The target was endoribonuclease YbeY from Helicobacter.

Target sequence: MQTQYTKSSPMPRLDIDENSPYKQQLEKLLLEILNLGLIKGDFSHCNLEVVFVDSKTMREINRTHRGKDSTTDVLSFPLECDFDFQSLDDTAPFERLLGSIVINTELAKAMSESYNHTLIDEISLLFIHGFLHILGYDHEVDNGEQRALEQCIIESIGLKQSLIVRVQGD

Starting binder sequence: SMNEVISEFLEDLERAEEAFKKKVKERVGDEKEYEKALKQKKSVLLHIYLRFIRKVNAAEKELEALQ

A model of the two together, with the target as the first chain:
């Protein structure tokens, strides 16, 4: 019997609604991603927010904050300052917000059906995409580095092969 | 309750506006720092809005569960 309290690699606390059906899977996924050793960083004392929205709300966010009047499957917003959110609530322990990943579950469901994988499979891909963007990868200006890393993560963790096709069809 | 969610959101917005009011005003004469402060303010306001969305969604799920 292996008895271990395994101290995980430093990882951000995922700030997701406690009753979300995706919370446990995304926490497991994040741990698996960081355990690959492909991403460097000290994530102690920070959190990463995940927000699930419908297409209408995503369109509003995209229009207001990206200047694009359209919906999309995922947006990510690194925190652009050193503003201390804890100063707004003096009773909370200090934790630095890395940023927020906003996932359109309505479009994720449509895409999961199109690629013949589950909703949680699609949300996992969108989470990986958003997390890498929070870390500074940007597929709009890179030489394919984000896409290649996404594929490597999918293959290394053993996620569904349809997600490889999804990444390439992006 | 929904009233509590709305009240908290408005309080967070007021705190953020006040925190950035001085910061933005002090940087008007330095275009790079002014734009940086505005971008920071926009980022903070967005995250306050995202937390509001989460709390509204949670409140709606609680109401549905009472059905």
């Amino acid at each position: 019997m292996q008895t271990q309290y395994t101290k995980s690699s430093p990882m951000p606390r995922l700030d997701i609604d406690e009753n979300s059906p995706y919370k446990q899977q995304l926490e497991k996924l994040l741990l698996e991603i960081l355990n690959l050793g492909l991403i460097k960083g000290d994530f102690s004392h920070c959190n990463l927010e995940v927000v699930f929205v419908d297409s209408k709300t995503m369109r509003e966010i995209n229009r207001t904050h990206r200047g694009k009047d359209s919906t999309t499957d995922v947006l990510s917003f690194p925190l652009e300052c050193d503003f201390d959110f804890q100063s707004l609530d003096d009773t909370a322990p200090f934790e630095r917000l890395l940023g927020s990943i906003v996932i359109n579950t309505e479009l994720a469901k449509a895409m999961s059906e199109s690629y013949n994988h589950t909703l949680i499979d699609e949300i996992s891909l969108l989470f990986i995409h958003g997390f890498l963007h929070i870390l500074g990868y940007d597929h709009e200006v890179d030489n394919g580095e984000q896409r290649a890393l996404e594929q490597c993560i999918i293959e290394s963790i053993g996620l569904k092969q349809s997600l490889i096709v999804r990444v390439q069809g992006d | 309750s929904m009233n509590e969610v709305i009240s908290e959101f408005l309080e967070d917005l007021e705190r953020a506006e006040e925190a950035f009011k001085k910061k933005v005003k002090e940087r008007v004469g330095d275009e790079k720092e002014y734009e940086k402060a505005l971008k920071q303010k926009k980022s903070v306001l967005l995250h306050i809005y995202l937390r509001f969305i989460r709390k509204v969604n949670a409140a709606e799920k609680e109401l549905e569960a009472l059905q």

All structures and outcomes here were computed, and none was checked by measurement.

## Trial 1: L46V

Compared with the starting design, L46V was predicted to enhance affinity. In the binder's second helix, Val46 rested against the target's His65 and Phe77, as leucine had. The binder moved, however, and its Lys23 gained a hydrogen bond to the backbone of target Asp82. The shorter side chain may have allowed a better seating. This variant became the reference, the best design so far and the base for further swaps.

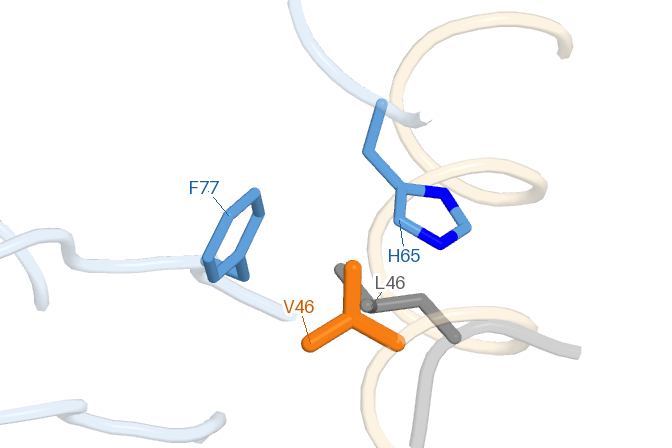
L46V beside target His65 and Phe77, with the old side chain gray, the new one orange and target residues blue. Here and below, any dashes link polar atoms that lie close in one sampled model; the text counts only contacts that most of the models share.

## Trial 2: Q40E

Introduced into this binder, Q40E was a neutral change for predicted binding. Gln40, in the second helix, had hydrogen-bonded to the backbone of target Glu80 and touched Leu79 and Phe83. Glutamate met only Glu80 and Cys81, but binder Ser43 took over the backbone bond, perhaps compensating. The reference stayed.

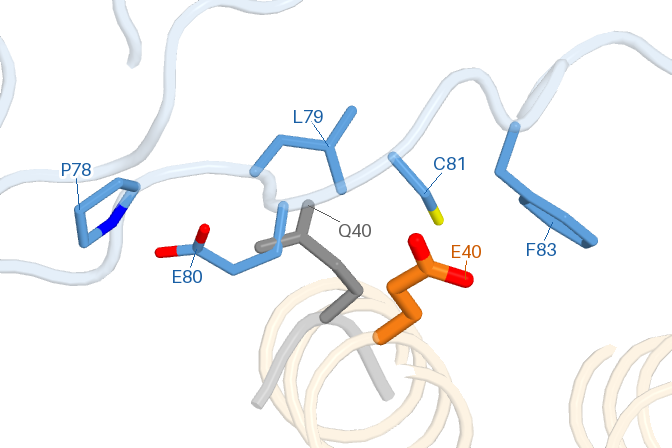
Q40E with target Leu79, Glu80, Cys81 and Phe83.

## Trial 3: A37P

Predicted affinity after A37P stood below that of the reference. Ala37, in the second helix, had grazed target Phe83, while proline made no lasting contact. Nearby, binder Gln40 lost its bond to the target's Glu80 backbone. Proline lacks the amide hydrogen a helix needs, so it may have distorted this stretch. The swap was dropped.

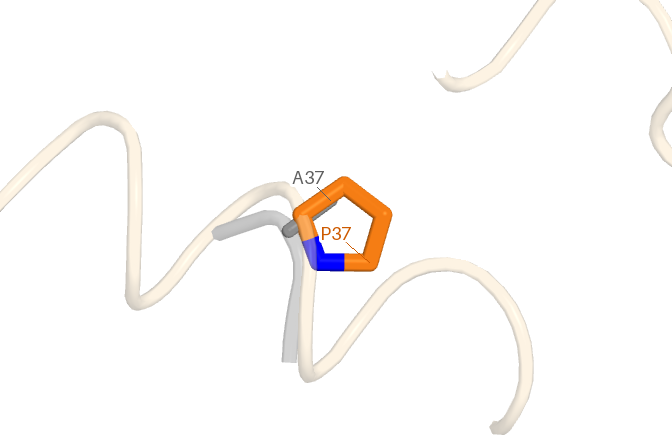
A37P, with the old binder laid onto the new pose and no target residue near enough to draw.

## Trial 4: I53A

The model indicated that I53A greatly weakened the interface. Ile53, in the second helix, had only brushed target Thr57, and alanine lost even that. The binder changed position, and its Lys23 left target Asp82 and Phe83. So faint a contact hardly explained the loss; isoleucine's bulk may have supported the binder's own fold. Ile53 was retained.

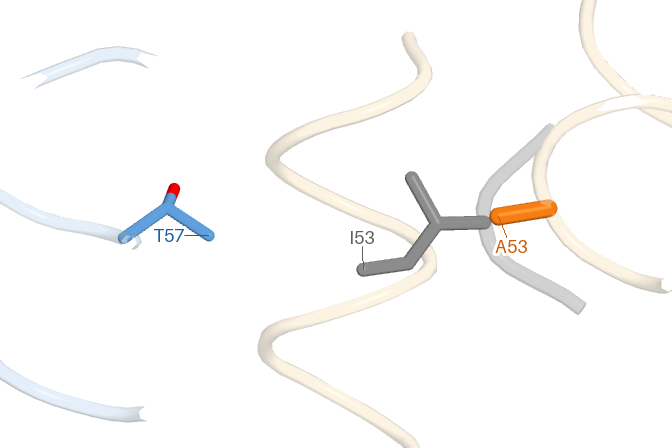
I53A near target Thr57.

## Trial 5: R15V

The R15V variant was predicted to be about as good a binder as the reference. Arg15, in the first helix, had been at the fringe of target Leu88, and valine had no persistent partner. The arginine apparently contributed little, and the reference was unchanged.

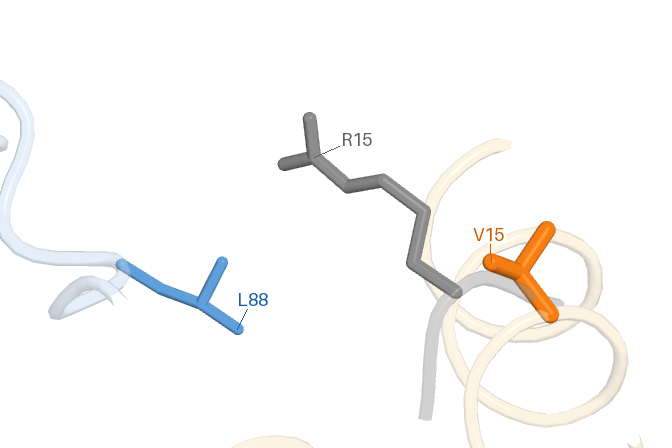
R15V near target Leu88.

## Trial 6: H47N

Compared with the reference, H47N was predicted to reduce affinity sharply. His47, in the second helix, had hydrogen-bonded to target Glu49 while lying against Phe85 and Leu97. The model could not place the variant reliably, so its contacts were unknown. Histidine's combination of polar atoms and a flat ring plausibly suited this partly acidic, partly oily site, and it was kept.

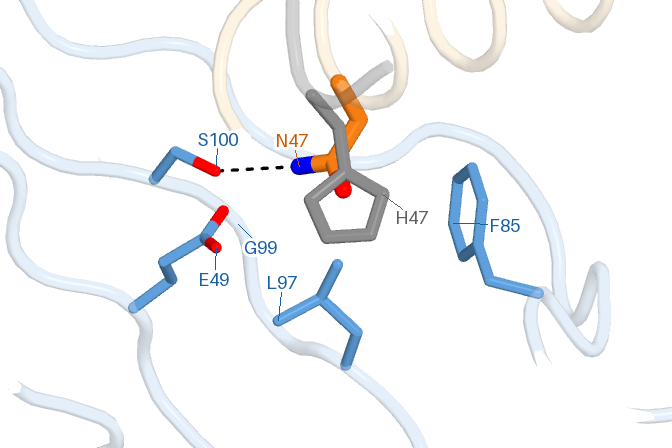
H47N with target Glu49, Phe85, Leu97 and Ser100.

## Trial 7: V44W

In this binder, V44W was an improvement for predicted binding. Val44, in the second helix, had touched target Leu79, Phe83 and Phe85. Tryptophan kept Leu79 and Phe85 and reached Leu88, while binder Arg27 and Ala37 picked up Phe83. The broad indole ring probably covered this hydrophobic loop more fully than valine could. The variant, L46V+V44W, became the reference.

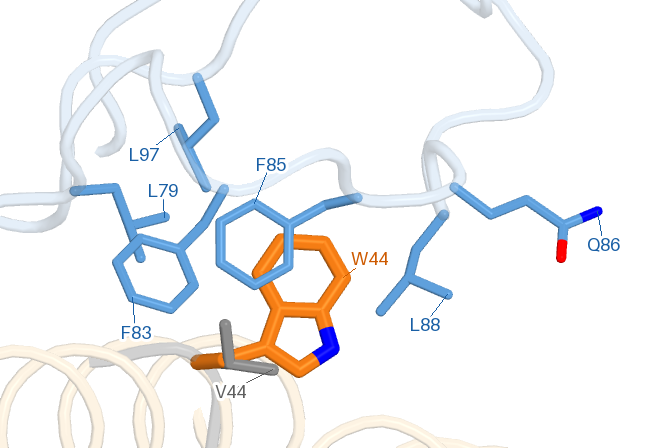
V44W among target Leu79, Phe83, Phe85 and Leu88.

## Trial 8: R27L

Computed affinity after R27L stood about level with that of the reference. Arg27, in the first helix, had leaned on target Phe83, and the shorter leucine made no consistent contact. That interaction seemed dispensable, though binder Gln40 newly touching target Phe85 may have offset its loss. The swap was not adopted.

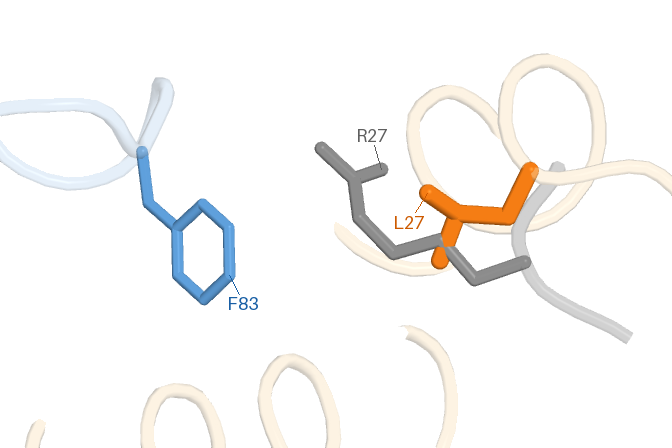
R27L near target Phe83.

## Trial 9: R54H

According to the model, R54H severely weakened the interface. Arg54, in the second helix, had formed salt bridges with target Asp15, Asp17 and Glu49. Histidine only skimmed Asp17, and the binder was displaced. Shorter and mostly uncharged, histidine was probably unable to satisfy this acidic cluster. The reference held.

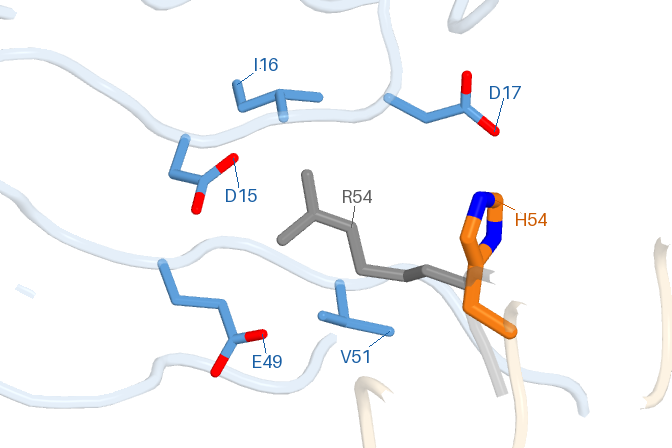
R54H with target Asp15, Asp17 and Glu49.

## Trial 10: K23I

The K23I variant was expected to bind about as well as the reference. Lys23, in the first helix, had touched target Phe83, and isoleucine touched both Phe83 and Phe85. A nonpolar side chain seemed compatible with these rings, but the wider contact brought no clear benefit, and lysine stayed.

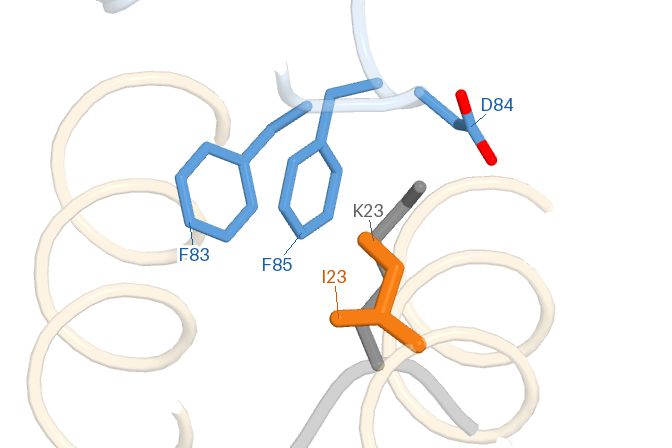
K23I beside target Phe83 and Phe85.

## Trial 11: A37T

Relative to the reference, A37T was predicted to roughly preserve affinity. Threonine lost the contact that alanine had made from the second helix to target Phe83, while binder Trp44 gained one with target Asp89. This suggested that the earlier proline had cost something beyond the Phe83 contact. The swap was not carried forward.

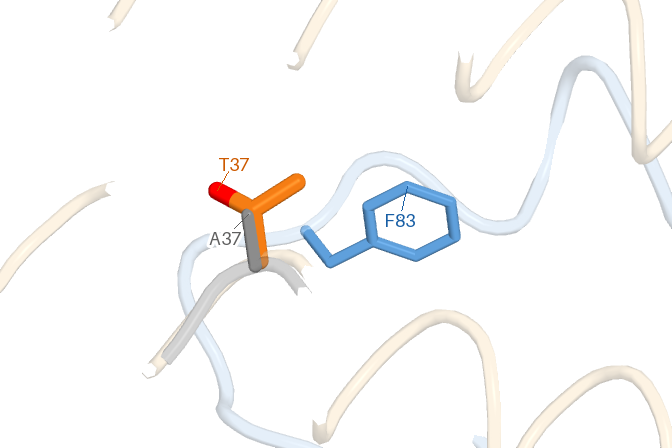
A37T near target Phe83.

## Trial 12: F20Q

Introduced into the reference, F20Q was a major setback for predicted binding. Phe20, in the first helix, had nestled against target Phe83 and Phe85. Glutamine held neither, the binder shifted, and its Lys23 and Arg27 also lost Phe83. A polar amide was probably a poor substitute in this aromatic cluster, and the swap was discarded.

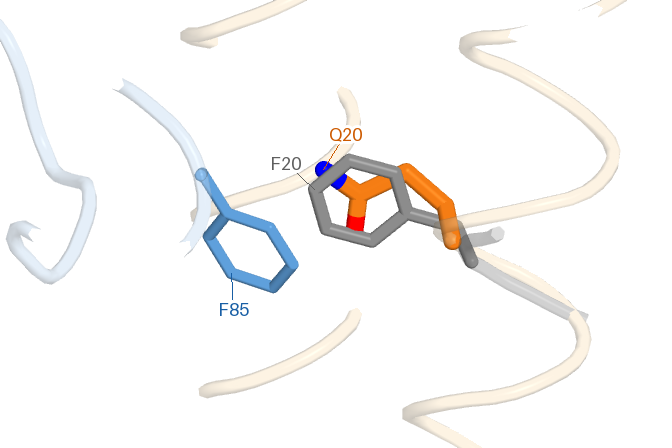
F20Q near target Phe85, with the old binder laid onto the new pose.

## Trial 13: F20H

Predicted affinity after F20H fell below that of the reference. Histidine lost target Phe83 and made only glancing contact with Phe85. The penalty was smaller than with glutamine, suggesting that a ring helped but that phenylalanine's larger, nonpolar face suited the site better. Phe20 remained.

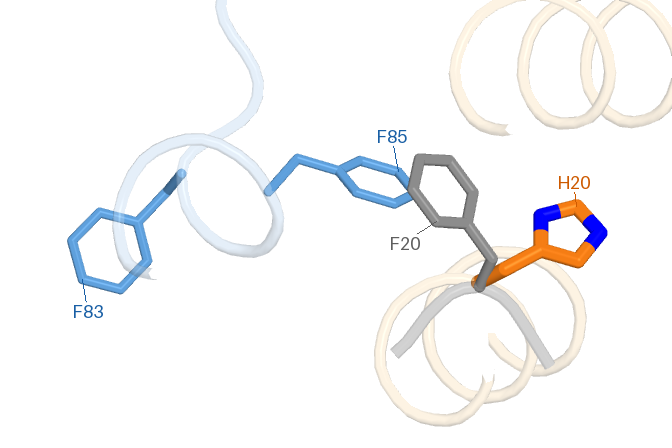
F20H beside target Phe83 and Phe85.

## Trial 14: A37W

In the model, A37W weakened the interface. Tryptophan touched target Phe83 as alanine had, but binder Arg27 lost that residue. Arg27 had also lost it in the neutral threonine variant, so this did not explain the decline. Position 37 may have had room only for a small, helix-compatible side chain. Alanine was kept.

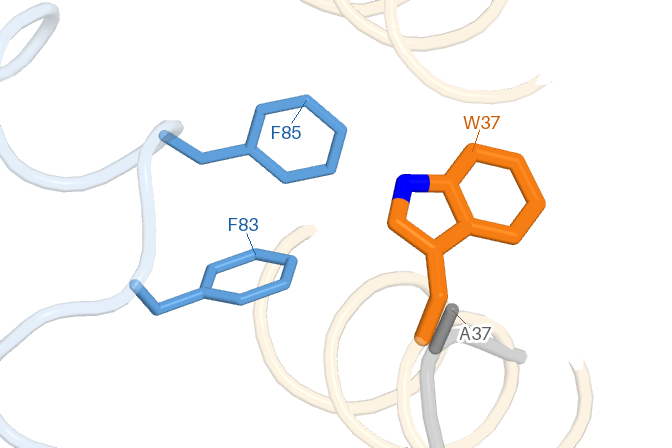
A37W with target Phe83 and Phe85.

## Trial 15: R54Q

The R54Q variant was predicted to be a far worse binder than the reference. Glutamine gave up arginine's salt bridges to target Asp15, Asp17 and Glu49, and only grazed Glu49 and Val51. Together with the histidine result, this pointed to a need for both reach and positive charge. Arg54 stayed.

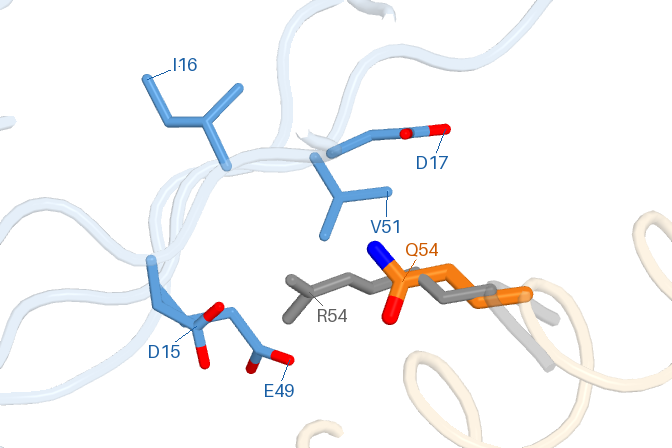
R54Q with target Asp15, Asp17, Glu49 and Val51.

## Trial 16: S43F

Compared with the reference, S43F was predicted to raise affinity. Ser43, in the second helix, had touched target Phe77 and Leu79 and hydrogen-bonded to the Pro78 backbone. Phenylalanine lay against Phe77 and Pro78, and binder Gln40 took over the backbone bond. Binder Lys23 also gained a bond to the target's Phe83 backbone. The ring likely added hydrophobic contact at little polar cost. L46V+V44W+S43F became the reference.

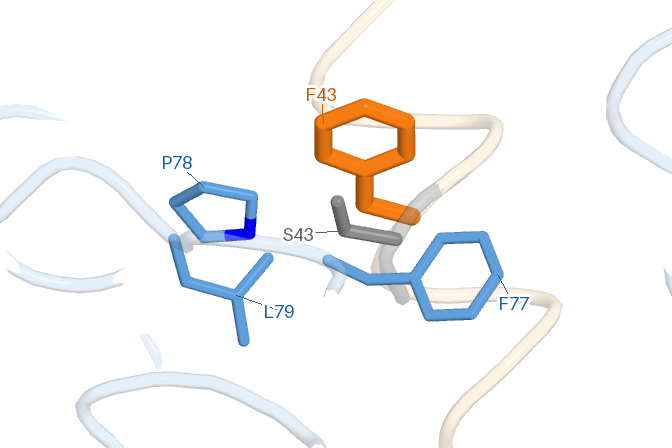
S43F against target Phe77, Pro78 and Leu79.

## Trial 17: H47Y

For modelled binding, H47Y was a large setback. Tyrosine still touched target Glu49 and Leu97 but lacked histidine's hydrogen bond to Glu49. New salt bridges from binder Arg51 to target Asp15 and Glu49 did not make up the difference. The longer ring may have fitted this site poorly, and the reference stood.

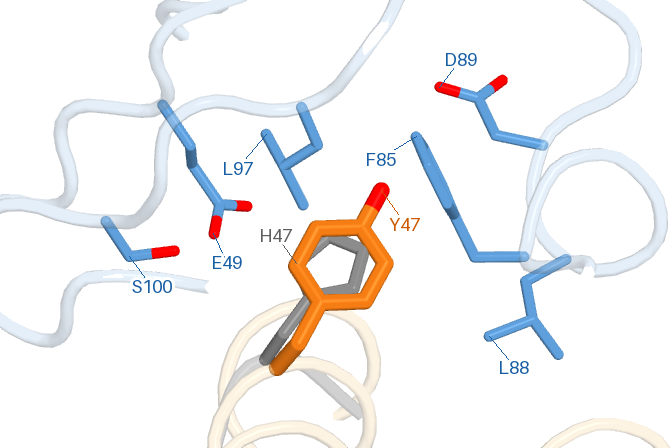
H47Y with target Glu49, Phe85, Leu88 and Leu97.

## Trial 18: Q40E

Predicted affinity after Q40E, now on the newer reference, stood far below that design's. Gln40 had been hydrogen-bonding to the backbones of target Pro78 and Glu80. Glutamate lost both bonds and sat near the like-charged target Asp84, and the binder moved. Unlike glutamine, charged glutamate cannot donate hydrogen bonds. The swap may have been tolerated in trial 2 because binder Ser43 could stand in, which Phe43 could not. It was rejected.

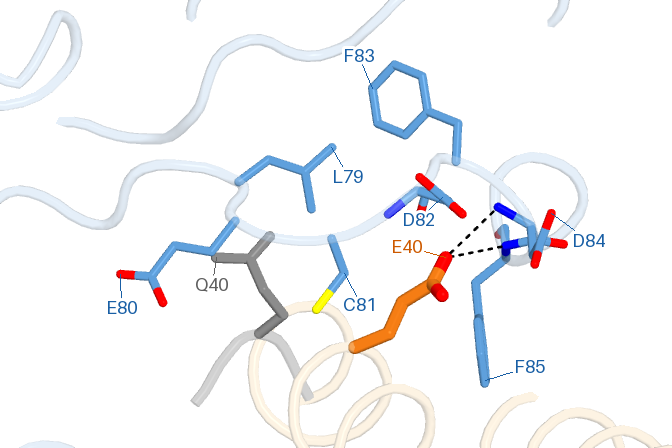
Q40E with target Glu80, Cys81, Asp84 and Phe85.

## Trial 19: H47N

The model showed H47N greatly weakening the interface of this reference too. Asparagine kept both the hydrogen bond to target Glu49 and the contact with Leu97, so local contacts did not explain the loss. Farther away, binder Phe20 lost target Phe85, and binder Lys23 lost its bond to the Phe83 backbone. With tyrosine also disfavored, histidine's particular shape seemed to matter. His47 was retained.

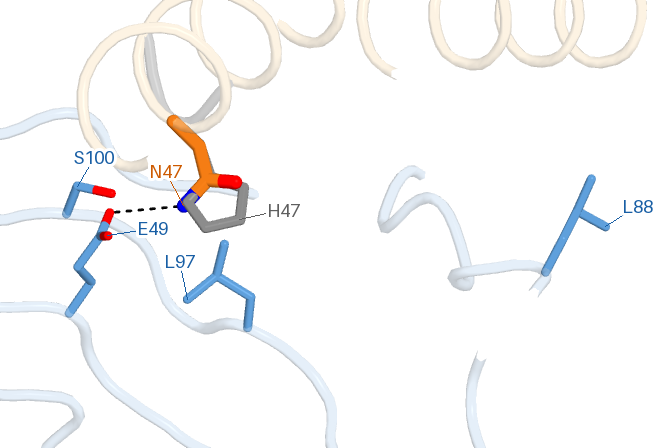
H47N with target Glu49, Leu88, Leu97 and Ser100.

## The final design

The best design overall was L46V+V44W+S43F. It had a confidently modelled interface and was predicted to bind far better than the starting design.

Final sequence: SMNEVISEFLEDLERAEEAFKKKVKERVGDEKEYEKALKQKKFWLVHIYLRFIRKVNAAEKELEALQ

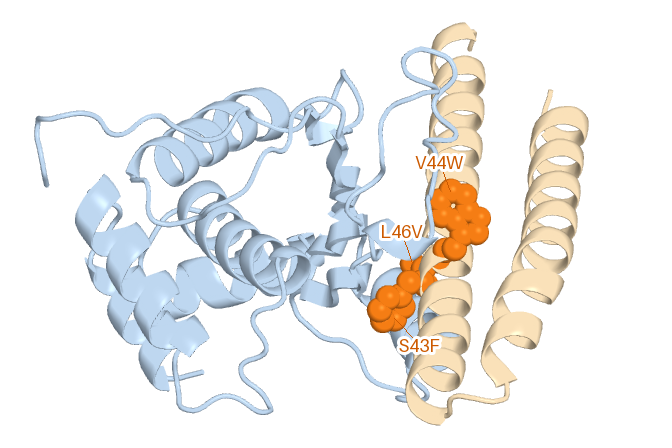
The final complex, with the target pale blue, the binder pale orange and the side chains changed from the start as orange spheres.

## What the target wanted

The predictions favored aromatic side chains against the target's hydrophobic stretch from Phe77 to Leu88. Binder Phe43 covered target Phe77 and Pro78, binder Trp44 met Leu79, Phe85 and Leu88, and binder Phe20 met Phe83 and Phe85. At binder position 46, compact valine was preferred to leucine against target His65 and Phe77.

The favored polar anchors were specific. They were the long, positive binder Arg54 at target Asp15, Asp17 and Glu49; binder His47 between target Glu49 and Leu97; and binder Gln40 as a neutral hydrogen-bond donor to the target's Pro78 and Glu80 backbone. Binder positions 15, 23 and 27 tolerated the nonpolar swaps tried, without gain.

The predictions argued against polar replacements for binder Phe20, proline or great bulk at 37, and glutamate at 40 once Phe43 was present. They also disfavored asparagine or tyrosine at 47, losing the charge and reach of Arg54, and trimming Ile53 to alanine, even though it made so little contact with the target.